# Reading a helical binder against a thioredoxin-like target, one substitution at a time

## The starting design and how it sits

The target is a thioredoxin domain-containing protein from Cytophagales. The binder is a minibinder of 66 residues.

Target sequence: MQNRVLYFTSPGCSVCKVLKPKVKSLVEARYPNLEWREINIAEEREIAAQYSVFTVPVLIIELEGKEYVRLIRAFSLDEVQEKTDRIYSLLFEN

Starting binder sequence: SRRERYEAYERQLDRIQEFYFRKLRYLLKNNDPDDKKMVEEFYSLVAKMNEEMDPVQLEIVKEFNL

Modelled complex:
Amino acid sequence: MQNRVLYFTSPGCSVCKVLKPKVKSLVEARYPNLEWREINIAEEREIAAQYSVFTVPVLIIELEGKEYVRLIRAFSLDEVQEKTDRIYSLLFEN
Amino acid sequence: SRRERYEAYERQLDRIQEFYFRKLRYLLKNNDPDDKKMVEEFYSLVAKMNEEMDPVQLEIVKEFNL
């Protein structure tokens, strides 16, 4: 799968739990061509390290296998939408 | 303000984390059994940092999304 939203979490991350339903709803409603994938950095250490993710939450947007958006630790739904709209329209809404 | 304190804290973390990220990626890629204790110590530090940041991050995220 080449077009993905990667949401990095950990078991003790309260902010991840609060933010997840809001971001996931936004992604599912607005960006249906992006697969949602949640990655627990405590369980998937090598994947987290490959993406250089050690603190959470992190939201990464991959399009055709390339990273275009990285939001780290504290970000808003407005930021997610603003940055994702720009890149998503280039690929899917032309 | 709370936002400014958090941002200053983040800048400190980014400097420290970039150094540790490169080292940890190397240790994981090398996969030497002799490095296993050091790898676990790094993950313990990462877990502790995430735990310490969590309450402040939660308050900031609530401000963004309320």
């Amino acid at each position: 799968m080449q077009n993905r939203v990667l949401y990095f979490t950990s078991p003790g991350c309260s902010v991840c739990k609060v933010l997840k339903p809001k971001v996931k709803s936004l992604v599912e409603a607005r960006y249906p061509n992006l697969e949602w994938r949640e990655i627990n950095i405590a369980e998937e250490r090598e994947i987290a390290a490959q993406y250089s993710v050690f603190t959470v939450p992190v939201l990464i947007i991959e399009l055709e296998g390339k990273e275009y958006v990285r939001l780290i630790r504290a970000f808003s739904l407005d930021e997610v939408q603003e940055k994702t709209d720009r890149i998503y329209s280039l690929l899917f809404e032309n | 303000s709370r936002r400014e304190r958090y941002e200053a804290y983040e800048r400190q973390l980014d400097r420290i984390q970039e150094f540790y990220f490169r080292k940890l990626r190397y240790l994981l890629k090398n996969n030497d059994p002799d490095d296993k204790k050091m790898v676990e110590e790094f993950y313990s530090l990462v877990a502790k940092m995430n735990e310490e940041m969590d309450p402040v991050q939660l308050e900031i995220v609530k401000e963004f999304n309320l």

The structures here are computed, and so is every change in binding: these are predictions, not measurements.

Thioredoxin-like proteins often carry two cysteines in a short motif, and here these are the target's Cys13 and Cys16. The binder sits beside that motif and lays two helices across the target's surface.

Helix 1 brings charge and aromatic bulk. Its Glu10 and Asp14 form salt bridges with the target's Arg73, and Gln17 hydrogen-bonds to the same arginine. Further along, Phe21 and Leu24 rest against the target's Phe54, and Arg25 hydrogen-bonds to Ser52 and to the backbone of Ala49 and Gln50.

Helix 2 covers more varied ground. Glu40 pairs with the target's Arg45, and Tyr43 lies against it. Val46 meets Phe54, while Asn50 hydrogen-bonds to that residue's backbone and touches Thr55. Asp54 bonds to Ser14 and to the backbone of Ser14 and Val15. Gln57 bonds to the backbone of Val56 and Arg73. Leu58, Val61 and Phe64 supply nonpolar contact with the target's Ser14, Val15, Val18, Leu19 and the stretch from Ala74 to Ser76.

Each step below changes the current lead, which at first is this starting design.

## Step 1: D14E

This substitution, in helix 1, keeps the negative charge but lengthens the side chain. Against the current lead, D14E is predicted to leave the binder essentially unchanged, so the starting design stays in place.

Asp14 forms a salt bridge with the target's Arg73, whereas Glu14 has no steady contact with the target. The loss may cost little because the binder's Glu10 also pairs with Arg73.

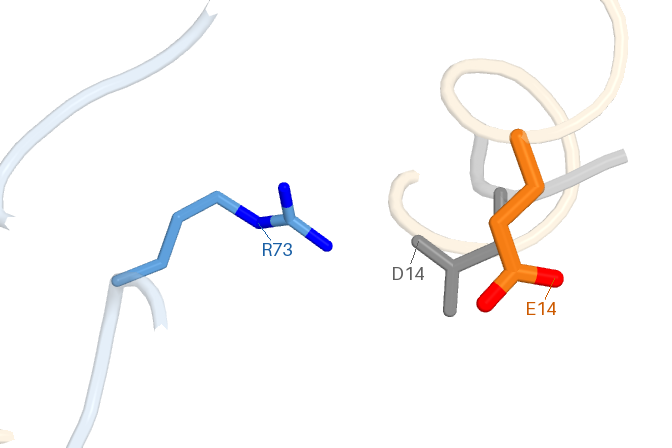
Close-up of D14E with the target's Arg73; the old side chain is gray, the new one orange and the target residue blue. These views use one predicted model apiece and draw its polar contacts as dashes; the text goes by what most predictions agree on, which may be fewer bonds.

## Step 2: F64V

Position 64 lies near the end of helix 2, and valine puts a much smaller nonpolar side chain there. What F64V does to predicted binding is leave it about as it is, and the lead does not change.

Phe64 lies against the target's Ala74, Phe75 and Ser76; Val64 keeps only Ser76. The binder's Val46 also loses its contact with Phe54. The contacts shrink without a matching drop in the prediction, which suggests that the aromatic ring contributes little here.

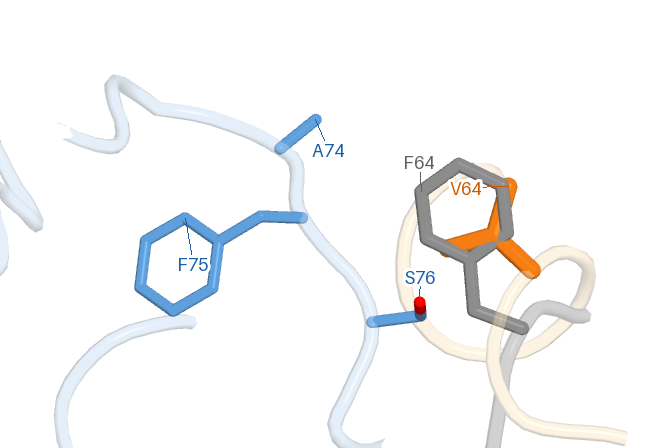
Close-up of F64V with the target's Ala74, Phe75 and Ser76.

## Step 3: Q57V

Here a polar side chain in helix 2 gives way to a nonpolar one. Here's the takeaway for Q57V: predicted binding improves, and the variant becomes the current lead.

Gln57 hydrogen-bonds to the backbone of the target's Val56 and Arg73. Val57 gives up those bonds and instead packs against Val15, Arg73 and Ala74. One kind of contact replaces another, and the contacts alone do not show why the exchange pays.

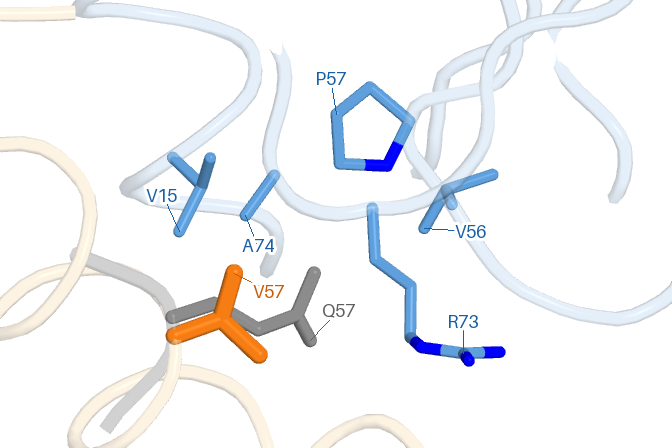
Close-up of Q57V with the target's Val15, Val56, Pro57, Arg73 and Ala74.

## Step 4: F21K + K23E

Two substitutions arrive together in helix 1: an aromatic residue becomes a positively charged one, and nearby a positive charge becomes negative. The double variant should bind the target less tightly than the current lead, by a plain margin, so it is set aside.

Phe21 packs against the target's Phe54 and Thr55, while Lys21 only grazes Ser52 and Phe54. Position 23 has no steady contact either way. Elsewhere, the binder's Leu13 gains Thr55, Gln17 gains Phe54 and Leu28 gains Glu46, but Asp54 loses its bond to the backbone of Val15. The lost aromatic packing is a plausible cause, though a paired change cannot prove it.

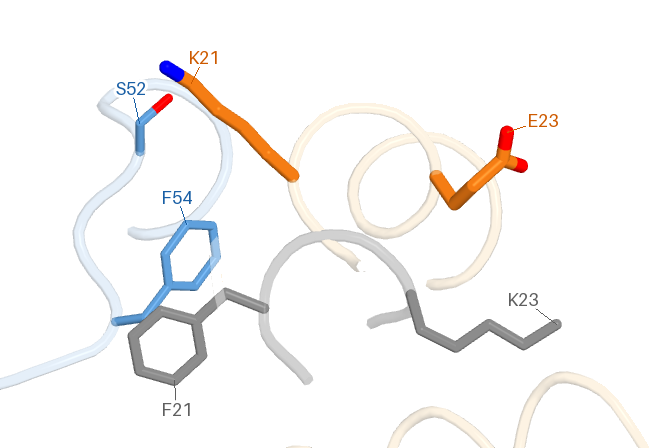
Close-up of F21K + K23E with the target's Ser52 and Phe54, the old binder laid onto the new pose.

## Step 5: V61E

Position 61 is in helix 2, and the substitution trades a nonpolar side chain for an acidic one. With V61E, the binder is expected to bind far less tightly, and the lead stays as it was.

Val61 nestles against the target's Val15, Leu19 and Ala74. For the variant, the modelling gives no placement reliable enough to read new contacts from. The likely problem is a charge set among nonpolar neighbors.

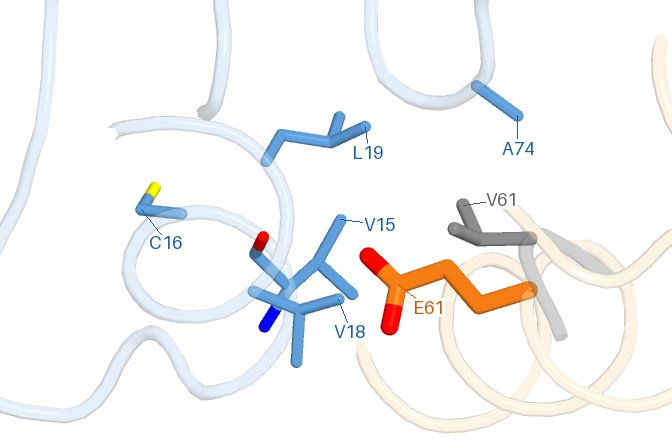
Close-up of V61E with the target's Val15, Cys16, Val18, Leu19 and Ala74, the variant laid onto the earlier design's pose.

## Step 6: L58F

One turn of helix 2 away from Asp54, leucine becomes a larger, aromatic residue. The L58F variant is modelled to associate with the target about as readily as the current lead, which therefore keeps its place.

Leu58 and Phe58 both pack on the target's Ser14, Val15 and Val18. The binder's Gln17 also gains a hydrogen bond to Arg73. With the local contacts preserved, it makes sense that little changes: the site seems to accept either nonpolar shape.

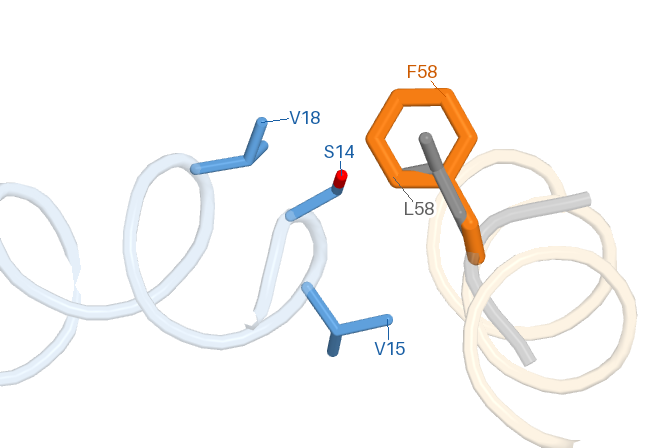
Close-up of L58F with the target's Ser14, Val15 and Val18.

## Step 7: N50L

In the middle of helix 2, a polar side chain is replaced by a nonpolar one of similar size. Against the current lead, N50L is predicted to leave a much poorer binder, and it is not carried forward.

Asn50 hydrogen-bonds to the backbone of the target's Phe54 and packs on Thr55. The variant has no dependable modelled position, so its own contacts remain unknown. A leucine side chain cannot hydrogen-bond, which probably matters here.

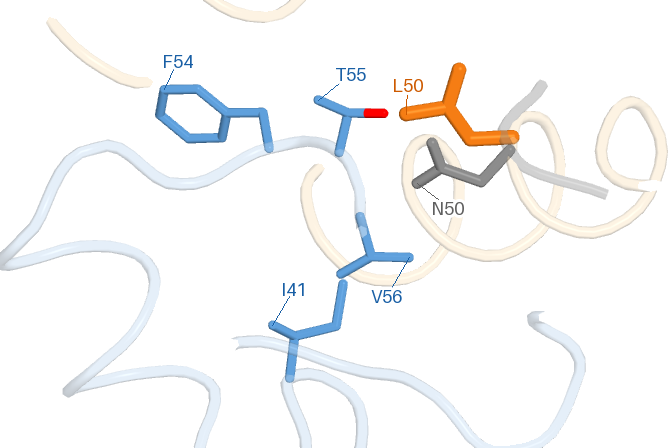
Close-up of N50L with the target's Ile41, Phe54, Thr55 and Val56.

## Step 8: L28F

This substitution adds aromatic bulk toward the far end of helix 1. What L28F does to predicted binding is weaken it severely, so the lead remains Q57V.

Leu28 makes only glancing contact with the target's Ala49 and Phe54, and the variant's placement is too uncertain to interpret. The added size may be hard to fit, but such slight contacts do not explain so large a fall.

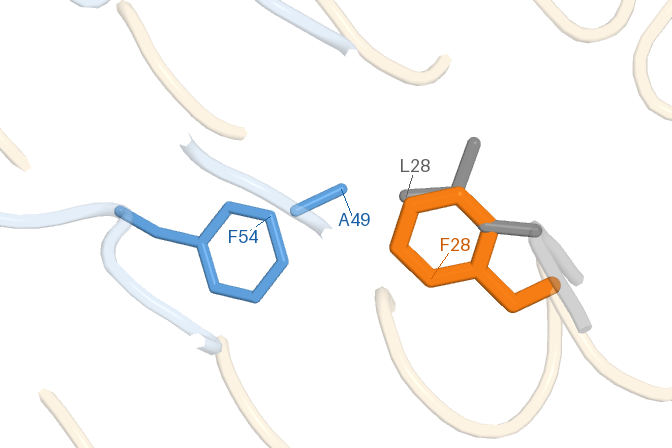
Close-up of L28F with the target's Ala49 and Phe54, the variant laid onto the earlier design's pose.

## Step 9: E10D

Near the start of helix 1, one acid replaces another, with a shorter side chain. Here's the takeaway for E10D: predicted binding holds roughly steady, and the lead is unchanged.

Both Glu10 and Asp10 form a salt bridge with the target's Arg73. Keeping the charge and the partner plausibly accounts for the level result.

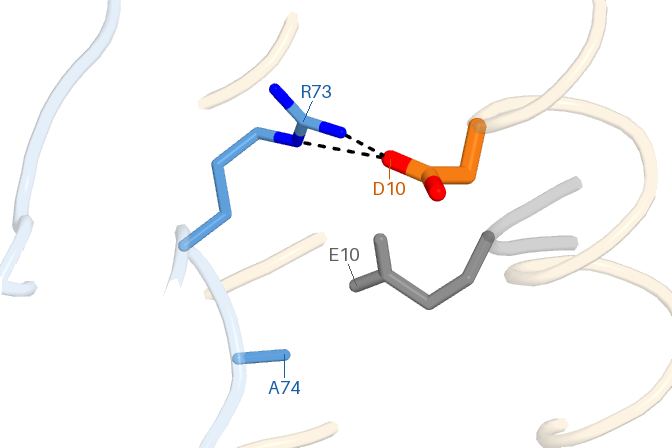
Close-up of E10D with the target's Arg73 and Ala74.

## Step 10: L58M

Position 58 returns, this time with methionine, a flexible nonpolar residue. The L58M variant should bind the target far more tightly than the current lead, and it takes over, with Val57 still in place.

The residue's own contacts do not change: Leu58 and Met58 both pack on the target's Ser14, Val15 and Val18. Elsewhere, the binder's Gln17 gains a hydrogen bond to Arg73, and Met49 gains Phe54 and Thr55. Against that, Tyr6 loses Ala74, and both Phe21 and Leu24 lose Phe54. This mixed tally does not explain the size of the gain.

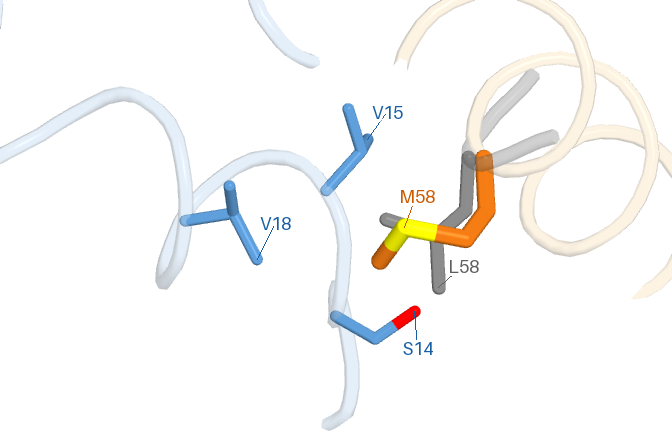
Close-up of L58M with the target's Ser14, Val15 and Val18.

## Step 11: Q17E + S44K

Again two substitutions come together. In helix 1, a neutral polar residue becomes an acid; in helix 2, a small polar residue becomes a positively charged one. With Q17E + S44K, the binder is expected to bind more tightly, by a plain margin, and both changes are carried forward.

Gln17 packs on the target's Thr55 and hydrogen-bonds to Arg73. Glu17 keeps the packing and forms a salt bridge with that arginine. Position 44 has no steady target contact before or after. The binder's Phe21 gains Phe54, while Met53 loses Arg73. Opposite charges meeting at Arg73 offer a plausible reason, but this step cannot divide the credit.

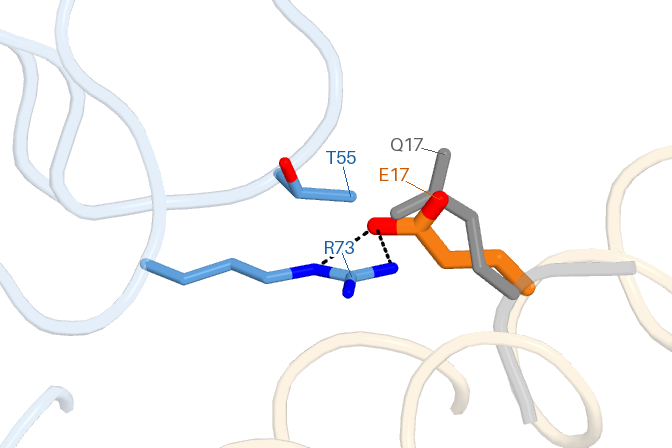
Close-up of Q17E with the target's Thr55 and Arg73.

## Step 12: L13N

Here a nonpolar residue of helix 1 becomes a polar one. Against the current lead, L13N is predicted to leave a far poorer binder, so Leu13 stays.

Leu13 packs against the target's Arg73, while Asn13 makes no steady contact. The binder's Asp14 loses its salt bridge with Arg73, Glu17 loses Thr55 and Phe42 loses Phe54. Tyr6 gains Ala74, Phe21 gains Thr55 and Leu24 gains Phe54, evidently without making up the difference. The loss of nonpolar surface beside Arg73 is a likely contributor.

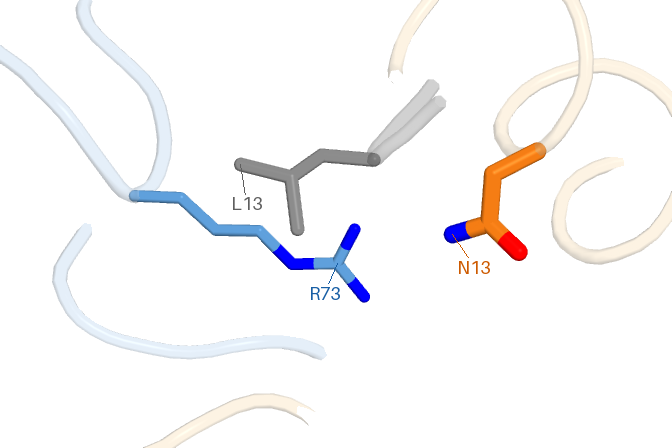
Close-up of L13N with the target's Arg73, the old binder laid onto the new pose.

## Step 13: E17Q

This substitution undoes half of step 11, returning glutamine to position 17 while Lys44 remains. What E17Q does to predicted binding is weaken it, plainly though not drastically, and Glu17 is kept.

Glu17 packs on the target's Thr55 and forms a salt bridge with Arg73; Gln17 retains only a hydrogen bond to Arg73. The binder's Met53 regains Arg73, but Phe21 loses Phe54. Because position 17 changes alone, the comparison supports glutamate itself, probably through its charge. It leaves the effect of Lys44 open.

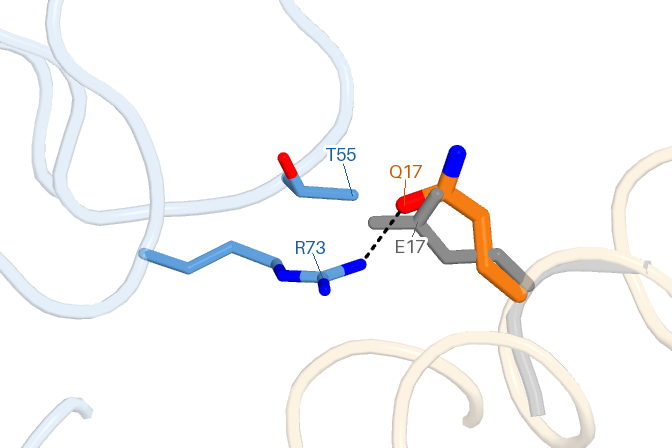
Close-up of E17Q with the target's Thr55 and Arg73.

## Step 14: N50S

Position 50 in helix 2 is tested again, now with a smaller side chain that is still polar. Here's the takeaway for N50S: predicted binding deteriorates sharply, and Asn50 stays.

In the current lead, Asn50 hydrogen-bonds to the backbone of the target's Phe54 and Val56 and packs on Thr55. The serine variant yields no trustworthy pose. Serine can hydrogen-bond too, so the shorter side chain may simply not reach as well.

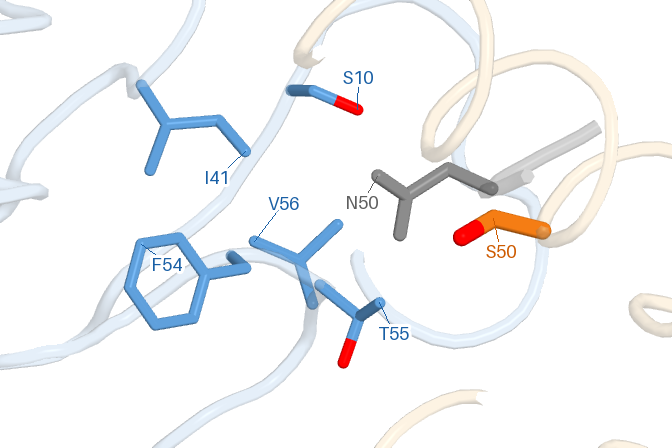
Close-up of N50S with the target's Ser10, Ile41, Phe54, Thr55 and Val56.

## Step 15: V57Q

This substitution reverses step 3, but in a binder that now also carries Glu17, Lys44 and Met58. The V57Q variant should bind the target more tightly than the current lead, by a plain margin, and it becomes the new lead.

Val57 packs on the target's Val15, Arg73 and Ala74. Gln57 keeps the first two and adds hydrogen bonds to the backbone of Val56 and Ala74. The binder's Asn50 also gains Val56, and the backbone of Leu66 bonds to Lys22. Glutamine now combines packing with hydrogen bonding, which may be why it is favored. Since the opposite swap also helped earlier, the preference appears to depend on the rest of the binder.

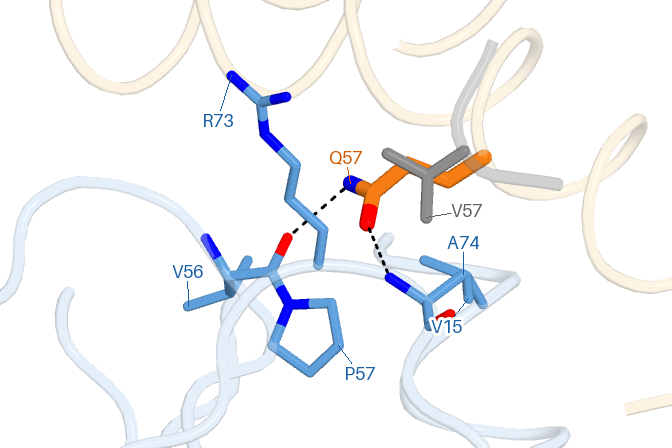
Close-up of V57Q with the target's Val15, Val56, Pro57, Arg73 and Ala74.

## Step 16: N50L

The substitution from step 7 is repeated in the new background. With N50L, the binder is expected to bind far less tightly, and Asn50 is retained once more.

Asn50 hydrogen-bonds to the backbone of the target's Phe54 and Val56 and packs on Thr55 and Val56. This time the contacts can be read: Leu50 keeps only Thr55. The binder's Glu17 loses Thr55, and Val46 and Met49 both lose Phe54, while Leu24 gains Phe54 and Val61 gains Val15. The missing hydrogen bonds again look like the likeliest cost.

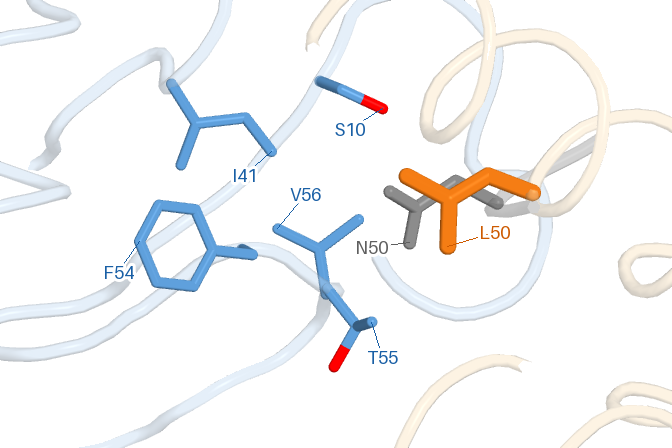
Close-up of N50L with the target's Ser10, Ile41, Phe54, Thr55 and Val56.

## Step 17: M49I

Next to Asn50 in helix 2, one nonpolar residue replaces another, and a long, flexible side chain becomes a shorter, branched one. Against the current lead, M49I is predicted to leave a far poorer binder, so Met49 remains.

Met49 packs on the target's Phe54 and Thr55, whereas Ile49 just brushes Thr55. The binder's Asn50 loses Val56, while Glu10 gains packing on Arg73 and Leu24 gains Phe54. Methionine's greater length probably helps it cover this spot.

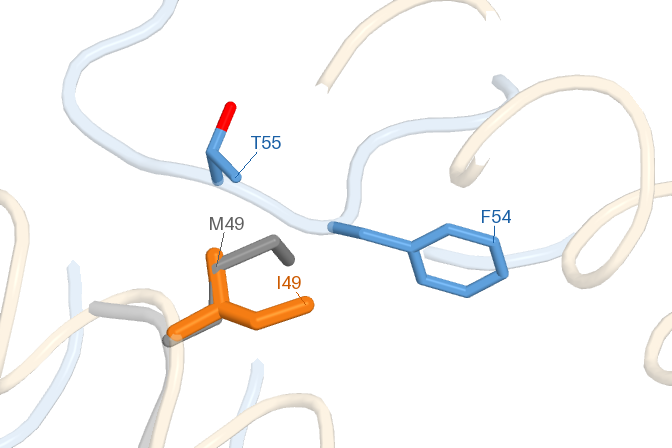
Close-up of M49I with the target's Phe54 and Thr55.

## The final design

The best design by prediction is the lead from step 15. It differs from the start by Q17E, S44K and L58M, with glutamine back at position 57, and its predicted binding is far better than the starting design's.

Final binder sequence: SRRERYEAYERQLDRIEEFYFRKLRYLLKNNDPDDKKMVEEFYKLVAKMNEEMDPVQMEIVKEFNL

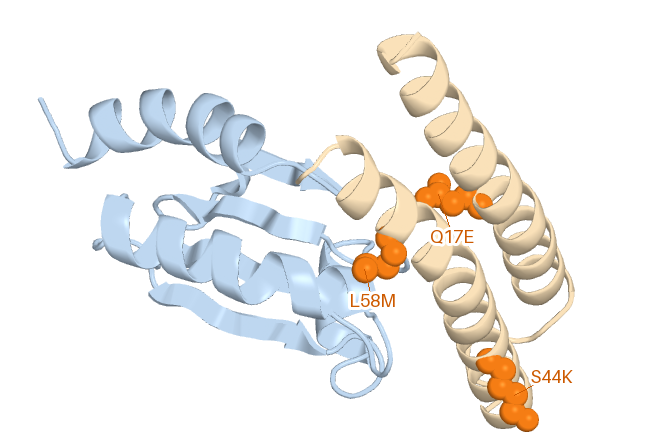
The whole final complex, with the target in pale blue, the binder in pale orange and the side chains that differ from the start shown as orange spheres.

## What this target wants from a binder

The predictions favor acidic side chains facing the target's Arg73. Glutamate at position 17 has the clearest support, since changing it alone back to glutamine weakens predicted binding. Positions 10 and 14 tolerate either acid, at least in the backgrounds tested. Leu13 belongs to the same patch, and there a nonpolar side chain is favored over asparagine.

Around the target's Phe54, Thr55 and Val56, the binder needs both reach and hydrogen bonding. Asn50 is the most demanding position tested: leucine fails twice and serine once, so neither nonpolar bulk nor a small polar group substitutes for it. Beside it, the long nonpolar Met49 is favored over isoleucine. An aromatic residue at position 21 looks useful, but its replacement was tested only alongside K23E.

Against the target's Ser14, Val15 and Val18, position 58 wants a nonpolar side chain. Methionine is predicted to do best, with leucine and phenylalanine about level, though the contacts do not say why. Position 61 should avoid an acid, and position 28 should avoid phenylalanine. Position 64 can shrink to valine at little predicted cost.

Two positions call for caution. At 57, valine and glutamine each win in a different background, so that choice is best revisited as the binder changes. At 44, lysine arrived with Glu17, and its own effect is unknown.